# An antibody against a bacterial winged helix-turn-helix protein

An arginine on a loop near the target's N-terminus stood out in the starting complex, held by acidic and aromatic side chains of the antibody. The target was a bacterial winged helix-turn-helix domain-containing protein, and the binder was an antibody Fv. All structures and binding outcomes here were predicted by computer, and none came from an experiment.

Target sequence: MEESKMAKRVNLTLEEQIGFSAGEIYNYLHQNGTTSFAKMKKELDLKGNFADLGLGWLARENKVEIEQKGPAVKVSLK

Starting antibody: VH: QVQLVQSGAEVKKPGSSVKVSCKASGYYFTSYNMNWVRQAPGQGLEWMGEIDPRKGDTYYNEKFKAKATITADKSTSTAYMELSSLRSEDTAVYYCARDTFLPFYHLDYWGQGTTVTVSS VL: DIQMTQSPSSLSASVGDRVTITCRASQDISKNLNWYQQKPGKAPKLLIYYANYLESGVPSRFSGSGSGTDFTFTISSLQPEDIATYFCQQSDSLPYTFGGGTKVEIK

In silico complex, binder last:
């Protein structure tokens, strides 16, 4: 059977979108090290609250450290 | 703010090549695919292809597969499209556009366009 | 490739009129249909994604509807600044494809 030259785009479920957002945060931290959460959210430019949801996902998996330094929230990989 | 700033207009002779750049700022470049779309004078829009700038993976519209080469440089947050063996029918405005899929696929930010004119 | 048939190719209307543009896909694309506005000499601008979601900062007079193969874009009350060409685009499959465009003018 010959392959079609079209490629289907499959939309993510909400749960998959949260998981993807967690992956983007993980990749960002792996590349950039410890960073402020505010800076990371602005640079990732994810719609709505997906960055917050993704951070929560990573925190539940015990993959990040979250530290309040005065008004700033710092995030790093464990 | 998200910006996509493209290189300036080009006038080229048939048979030559051109490399158009698209400099991204205001967002994390590797988190979004970059797309290229062309618009010939007085015509509609044609999607040419995309690149995942994190992995360098590309997907081309078959119509442009032998014409265009799409690349990205993560260190400068810049995508490129090179057009080879230029002909008069390649005269068009070429746009870069950021693709997002959260929650659905759409081209949410566009560069200002680069006019390529091919004349003998 | 998925063909996108857009109609009308042009229209002329008065300020305040309701404007309707249609787009038909050659196969079922679910709601994977976006609408763009392009003013002369400018890049396209996203207005609506996933058939009926309004992009941030876009005035509420713009709306979209439809699913499957038949889609509608509406300007509820045409304003002078809405003079532009409007394009639909399917994002169901690569290559992405655009409708032929609808040029909207004020008479």

Residues are numbered sequentially along each chain. Each round mutated the best design so far and was compared with it, and only improvements were carried forward.

## Round 1: heavy-chain Tyr28Phe/Phe104Tyr

Heavy-chain Tyr28, in CDR-H1, lay against target Tyr28, Glu43 and Leu44 and hydrogen-bonded to target Asn32. Phe104, in CDR-H3, rested on target Asn11.

The pair was predicted to stabilize the complex and was kept. Phe28 lost the Asn32 bond but gained packing with target Asn27 and Gln31, and retained a backbone hydrogen bond to Glu43. Tyr104 still touched Asn11. The changed packing suggested a role for position 28, though this round could not separate the mutations.

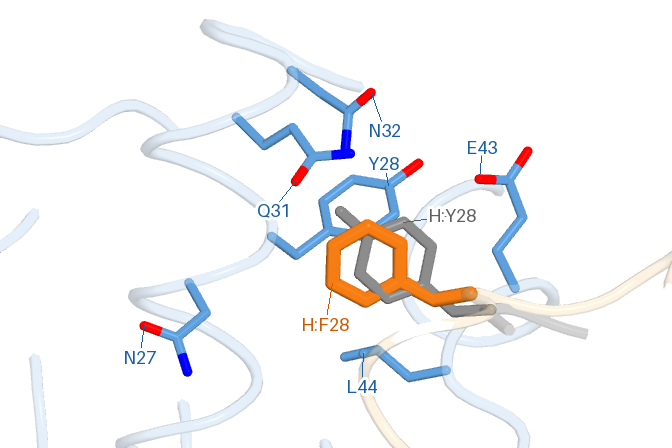
Heavy-chain Tyr28Phe, with the old side chain gray, the new one orange, and target Asn27, Tyr28, Gln31, Asn32, Glu43 and Leu44 blue. Dashes in these pictures mark polar contacts in a single prediction; the text follows the consensus of the predictions, so the two can differ.

## Round 2: heavy-chain Asn33Arg/Leu102Tyr

Asn33, in CDR-H1, only grazed target Arg9, while Leu102, in CDR-H3, leaned on helical Gln17 and Phe20 of the target.

By the model, this variant was far less likely to bind, and it could not be placed reliably on the target. An arginine near Arg9 may have caused repulsion, or tyrosine may have crowded the helix.

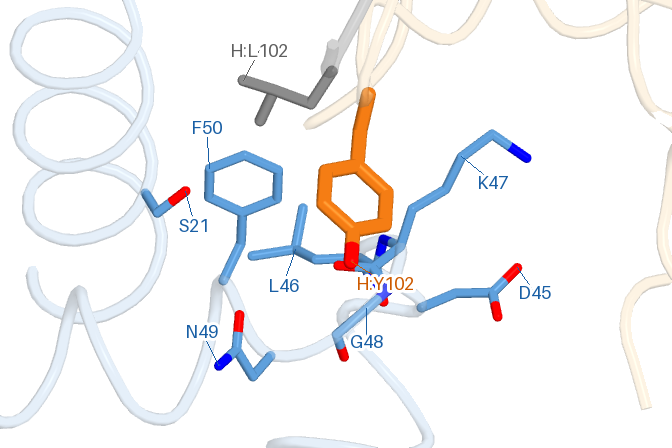
Heavy-chain Leu102Tyr, laid onto the earlier design's pose, near target Ser21 and Asp45 to Phe50.

## Round 3: heavy-chain Tyr104Ala/Tyr109Phe

Tyr104 covered target Asn11, and Tyr109, at the end of CDR-H3, brushed target Asp45.

The predicted effect was negative. Ala104 hardly reached Asn11, while Phe109 remained as peripheral as before. Losing the ring over Asn11 was the likelier cause, although it was not tested alone.

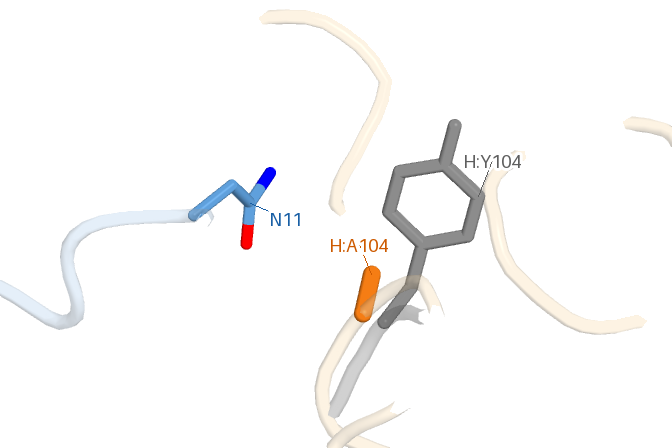
Heavy-chain Tyr104Ala beside target Asn11.

## Round 4: heavy-chain Tyr59Asn/light-chain Ser93Asp

Tyr59, in CDR-H2, contacted target Glu3 and Ala7. Ser93, in CDR-L3, skimmed the target loop from Met6 to Arg9.

Predicted binding was essentially unchanged. Asn59 made only a faint contact with Arg9, and Asp93 settled against target Lys8, which light-chain Asp92 no longer packed against. The losses and gains may have balanced.

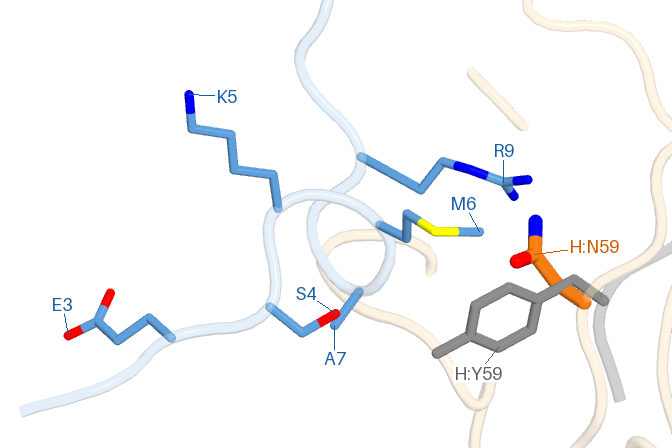
Heavy-chain Tyr59Asn near target Glu3 to Ala7 and Arg9.

## Round 5: light-chain Tyr50Asn/Tyr96Asp

Tyr50, in CDR-L2, scarcely met target Asn11. Tyr96, in CDR-L3, both packed against and hydrogen-bonded to target Arg9.

The predicted effect was neutral. Asn50 had no lasting contact, Asp96 formed a salt bridge with Arg9, and light-chain Asp92 lost its packing against target Lys8. The charge pair perhaps repaid the loss of the ring without adding more.

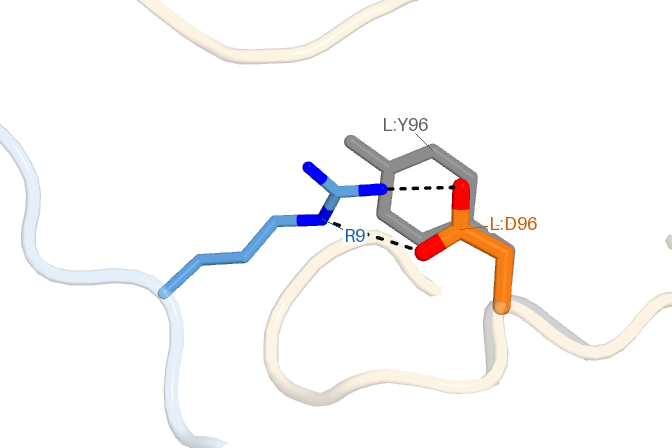
Light-chain Tyr96Asp beside target Arg9.

## Round 6: heavy-chain Phe101Trp/Tyr105His

Within CDR-H3, Phe101 sat on the target's hydrophobic Leu12 and Phe20, and Tyr105 lay along target Arg9.

These mutations were predicted to diminish binding sharply. Trp101 touched Phe20 and Glu24 but left Leu12, while His105 stayed on Arg9. Heavy-chain Phe28 lost target Asn27 and light-chain Asp92 lost its Lys8 packing, though light-chain Ile2 reached target Met6. The larger indole may have shifted the fit, but histidine could also have been a poorer partner for arginine.

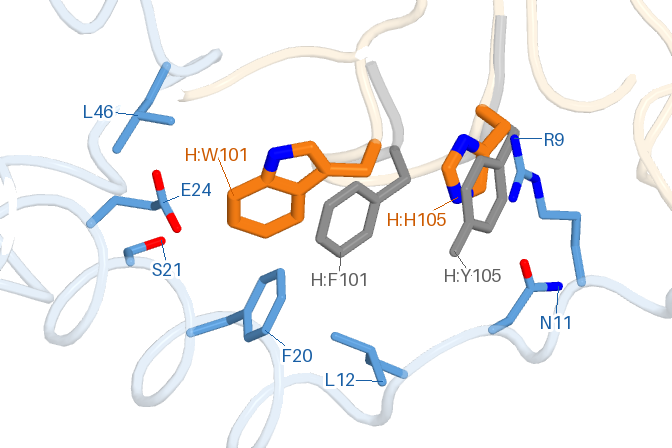
Heavy-chain Phe101Trp/Tyr105His among target Arg9, Leu12, Phe20 and Glu24.

## Round 7: heavy-chain Phe28Tyr

Phe28 packed against target Asn27, Tyr28, Gln31 and Leu44, and this mutation restored its hydroxyl.

The change was predicted to destabilize the complex greatly. The tyrosine hydrogen-bonded to Gln31 but no longer packed against it or Asn27, and heavy-chain Arg54 also lost Asn27. Accommodating the hydroxyl apparently cost more in packing than the hydrogen bond returned.

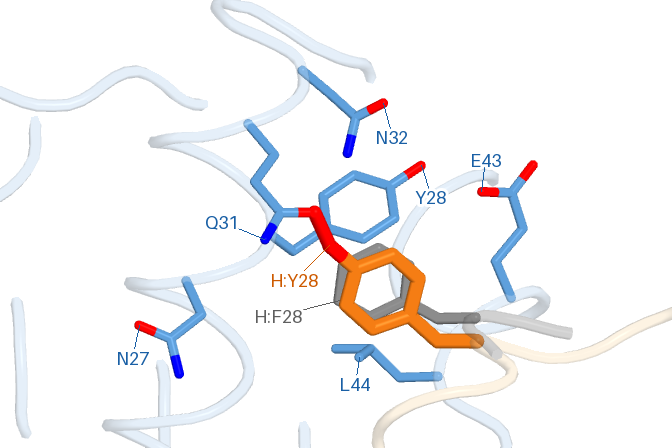
Heavy-chain Phe28Tyr near target Asn27, Tyr28, Gln31 and Leu44.

## Round 8: heavy-chain Tyr32Asn/light-chain Tyr49Pro

Tyr32, in CDR-H1, hydrogen-bonded to the target backbone at Leu44 and Asp45. Tyr49, in the light-chain framework, supported target Lys47.

The predicted effect was strongly negative, and no dependable binding arrangement emerged. Asparagine was probably too short to reach the backbone, and proline may have distorted the framework while removing the ring beside Lys47. Either could have been responsible.

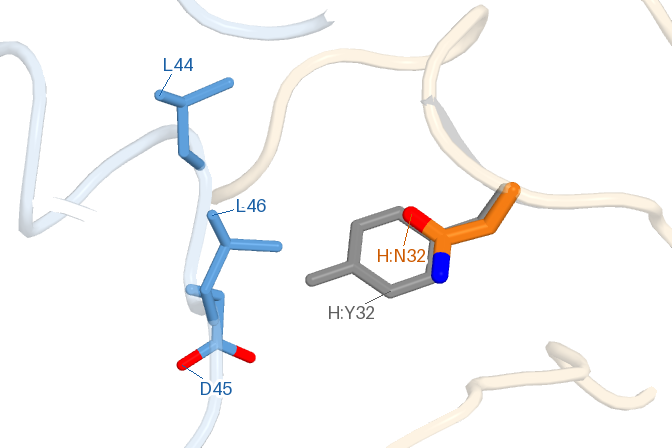
Heavy-chain Tyr32Asn, laid onto the earlier design's pose, beside target Leu44, Asp45 and Leu46.

## Round 9: heavy-chain Asp99Glu

Asp99, in CDR-H3, formed a salt bridge with target Arg9. The mutation lengthened the side chain and preserved its charge.

The variant was more likely to bind, by the model, and became the best design so far. Glu99 made the same salt bridge, so the contacts alone did not explain the gain. Its extra methylene may have let the carboxylate meet Arg9 with less strain.

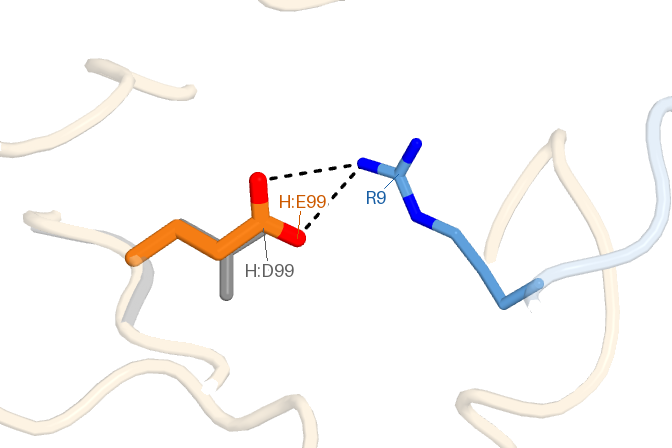
Heavy-chain Asp99Glu beside target Arg9.

## Round 10: heavy-chain Phe101Val/Tyr109Asn/light-chain Asp92Gln

Phe101 spanned target Leu12 and Phe20, and Tyr109 lightly touched target Asp45. Asp92, in CDR-L3, packed against and formed a salt bridge with target Lys8, and shared a backbone hydrogen bond with Arg9.

Together they were predicted to diminish binding severely. Val101 reached only Phe20, and neither Asn109 nor Gln92 held a stable contact. Heavy-chain Tyr59 also lost target Ala7, and light-chain Ser93 lost target Met6. A looser grip on this loop and reduced hydrophobic packing were both plausible causes.

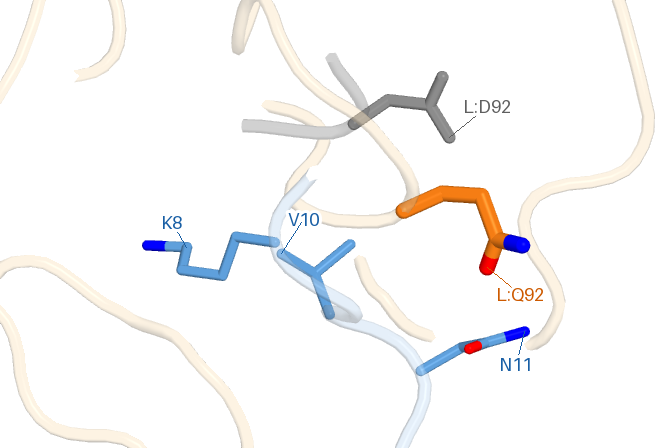
Light-chain Asp92Gln near target Lys8, Val10 and Asn11.

## Round 11: heavy-chain Phe28Tyr

This mutation was revisited with Glu99 present. Phe28 still lay among target Asn27, Tyr28, Gln31 and Leu44.

Tyrosine was predicted to destabilize the complex, though less than in round 7. It hydrogen-bonded to target Asn32 this time, and again gave up packing with Asn27 and Gln31. With either hydrogen-bond partner, the hydroxyl seemed a poor exchange for that packing.

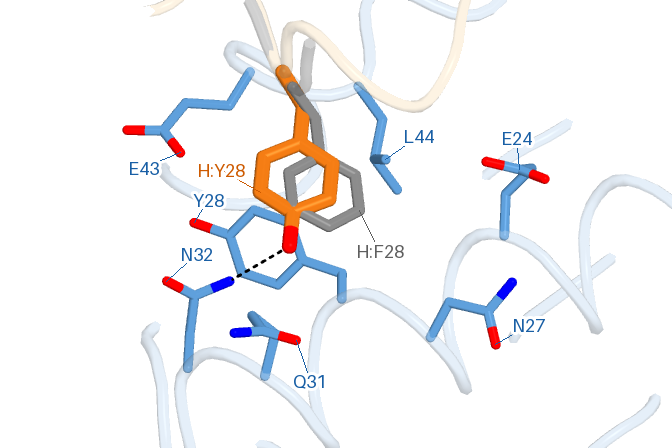
Heavy-chain Phe28Tyr near target Asn27, Tyr28, Gln31, Asn32 and Leu44.

## Round 12: heavy-chain Tyr104Phe

Tyr104 rested on target Asn11, and the mutation removed only its hydroxyl.

The model found no appreciable difference, so tyrosine stayed. Phe104 made the same contact, suggesting that the hydroxyl was dispensable. With rounds 7 and 11, this pointed to Phe28 as the source of the gain in round 1.

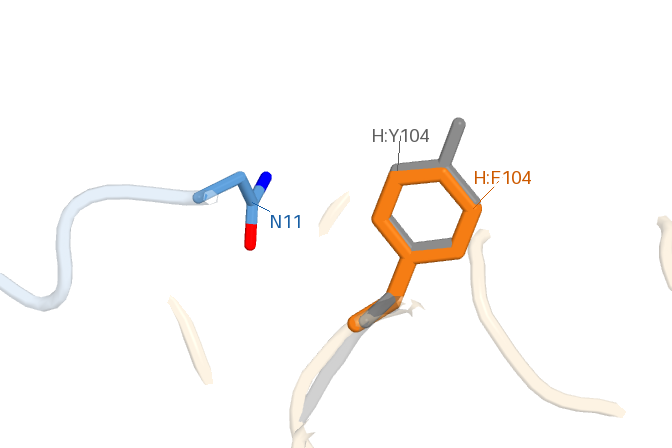
Heavy-chain Tyr104Phe beside target Asn11.

## Round 13: heavy-chain Ser31Ala

Ser31, in CDR-H1, donated a hydrogen bond to target Glu24.

Predicted binding held level. Ala31 packed against Glu24 instead. The hydrogen bond probably added little, perhaps because Glu24 already had a salt bridge with heavy-chain Arg54.

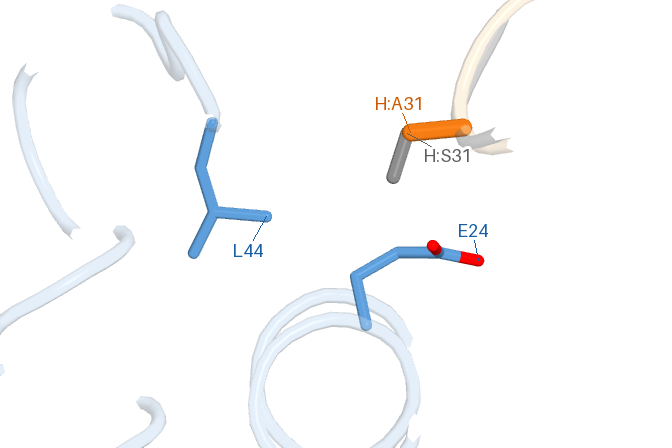
Heavy-chain Ser31Ala near target Glu24 and Leu44.

## Round 14: heavy-chain Leu102Asn

Leu102 lay against target Gln17 and Phe20, and its replacement was polar and of similar size.

The mutation was predicted neither to boost nor to diminish binding. Asn102 retained both contacts and hydrogen-bonded to target Ser21. That bond may have offset the loss of hydrophobic surface.

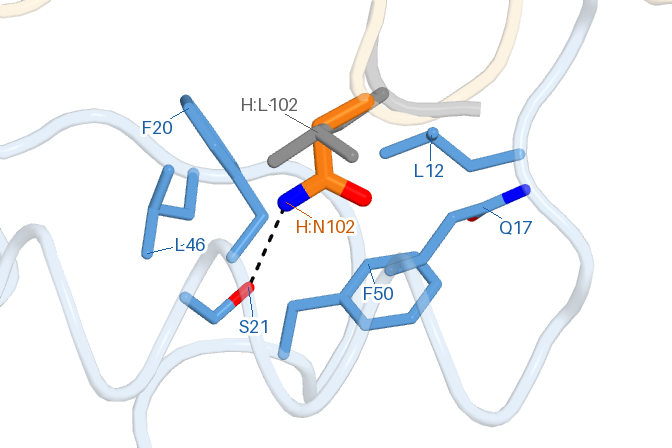
Heavy-chain Leu102Asn among target Gln17, Phe20, Ser21 and Leu46.

## Round 15: heavy-chain Arg98Trp/light-chain Tyr50Asp

Arg98, at the base of CDR-H3, formed a salt bridge with target Asp45. Light-chain Tyr50 just reached target Asn11.

By the model, binding became much less likely. Neither new residue engaged the target consistently. Heavy-chain Phe28 lost target Gln31 and its backbone bond to Glu43, and heavy-chain Tyr32 lost its bond to Leu44. New contacts from heavy-chain Tyr32, Asp108 and Tyr109 to target Phe20, Lys47 and Asp45, respectively, did not compensate. Replacing the salt bridge with a bulky ring was the likelier cause, though it was not isolated.

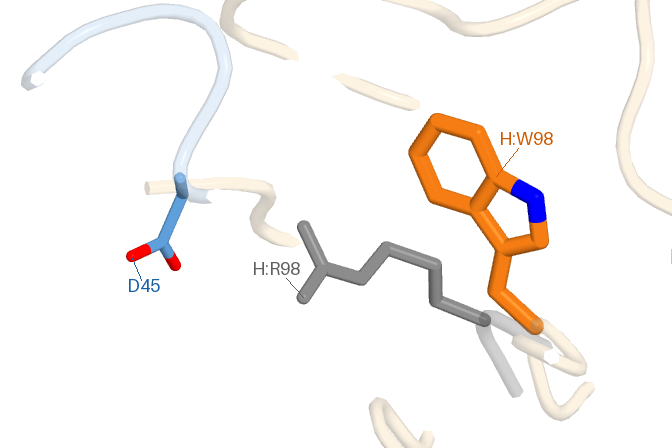
Heavy-chain Arg98Trp beside target Asp45.

## Round 16: heavy-chain Phe101Leu/Tyr104Phe/light-chain Ser93Ala

Phe101 contacted target Leu12 and Phe20, Tyr104 contacted target Asn11, and Ser93 contacted target Met6.

The combination was predicted to boost binding and was kept. Each new residue retained its predecessor's partners, and the backbone of heavy-chain Pro103 gained a hydrogen bond to target Gln17. Leucine may have let CDR-H3 settle closer while still reaching Leu12, and alanine may have suited the nonpolar Met6. Tyr104Phe had been neutral alone, but neither of the other mutations could be credited individually.

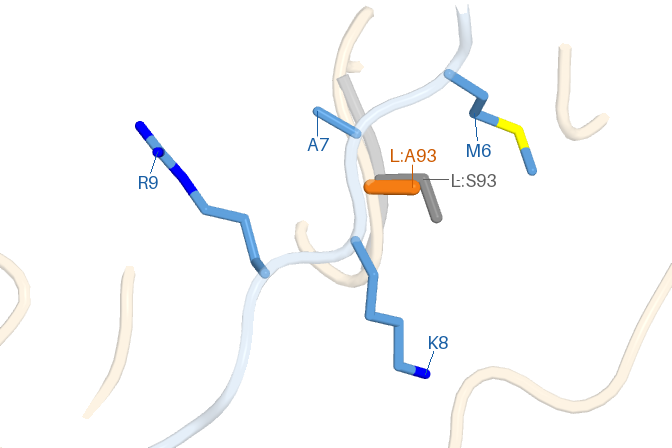
Light-chain Ser93Ala beside target Met6, Ala7, Lys8 and Arg9.

## The resulting design

The best design overall came from round 16 and differed from the start by heavy-chain Tyr28Phe/Asp99Glu/Phe101Leu and light-chain Ser93Ala. By the model, it was far more likely to bind than the starting antibody, and its interface was predicted with confidence.

Final antibody: VH: QVQLVQSGAEVKKPGSSVKVSCKASGYFFTSYNMNWVRQAPGQGLEWMGEIDPRKGDTYYNEKFKAKATITADKSTSTAYMELSSLRSEDTAVYYCARETLLPFYHLDYWGQGTTVTVSS VL: DIQMTQSPSSLSASVGDRVTITCRASQDISKNLNWYQQKPGKAPKLLIYYANYLESGVPSRFSGSGSGTDFTFTISSLQPEDIATYFCQQSDALPYTFGGGTKVEIK

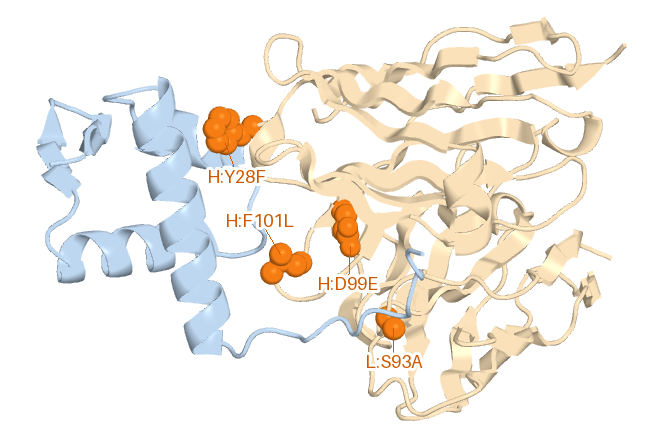
The whole final complex, with the target pale blue, the antibody pale orange and side chains that differ from the start as orange spheres.

## What the predictions favored

Around target Arg9, the predictions favored acids and aromatic rings: heavy-chain Glu50, Tyr105 and glutamate rather than aspartate at 99, together with light-chain Tyr96. The best design also matched target Lys8, Glu24, Asp45 and Lys47 with light-chain Asp92, heavy-chain Arg54, heavy-chain Arg98 and light-chain Glu55, respectively.

On the heavy chain, the model preferred phenylalanine at 28 against the target's helices, a hydrophobic side chain at 101 spanning Leu12 and Phe20, and either phenylalanine or tyrosine at 104 over Asn11. Position 31 tolerated alanine, and 102 tolerated asparagine.

The clearest thing to avoid was tyrosine at heavy-chain 28. Evidence from combined mutations also argued, less directly, against tryptophan or valine at heavy-chain 101, alanine at 104, and the pairing of Arg33 with Tyr102. The same caution applied to giving up heavy-chain Tyr32 or Arg98, or light-chain Tyr49 or Asp92.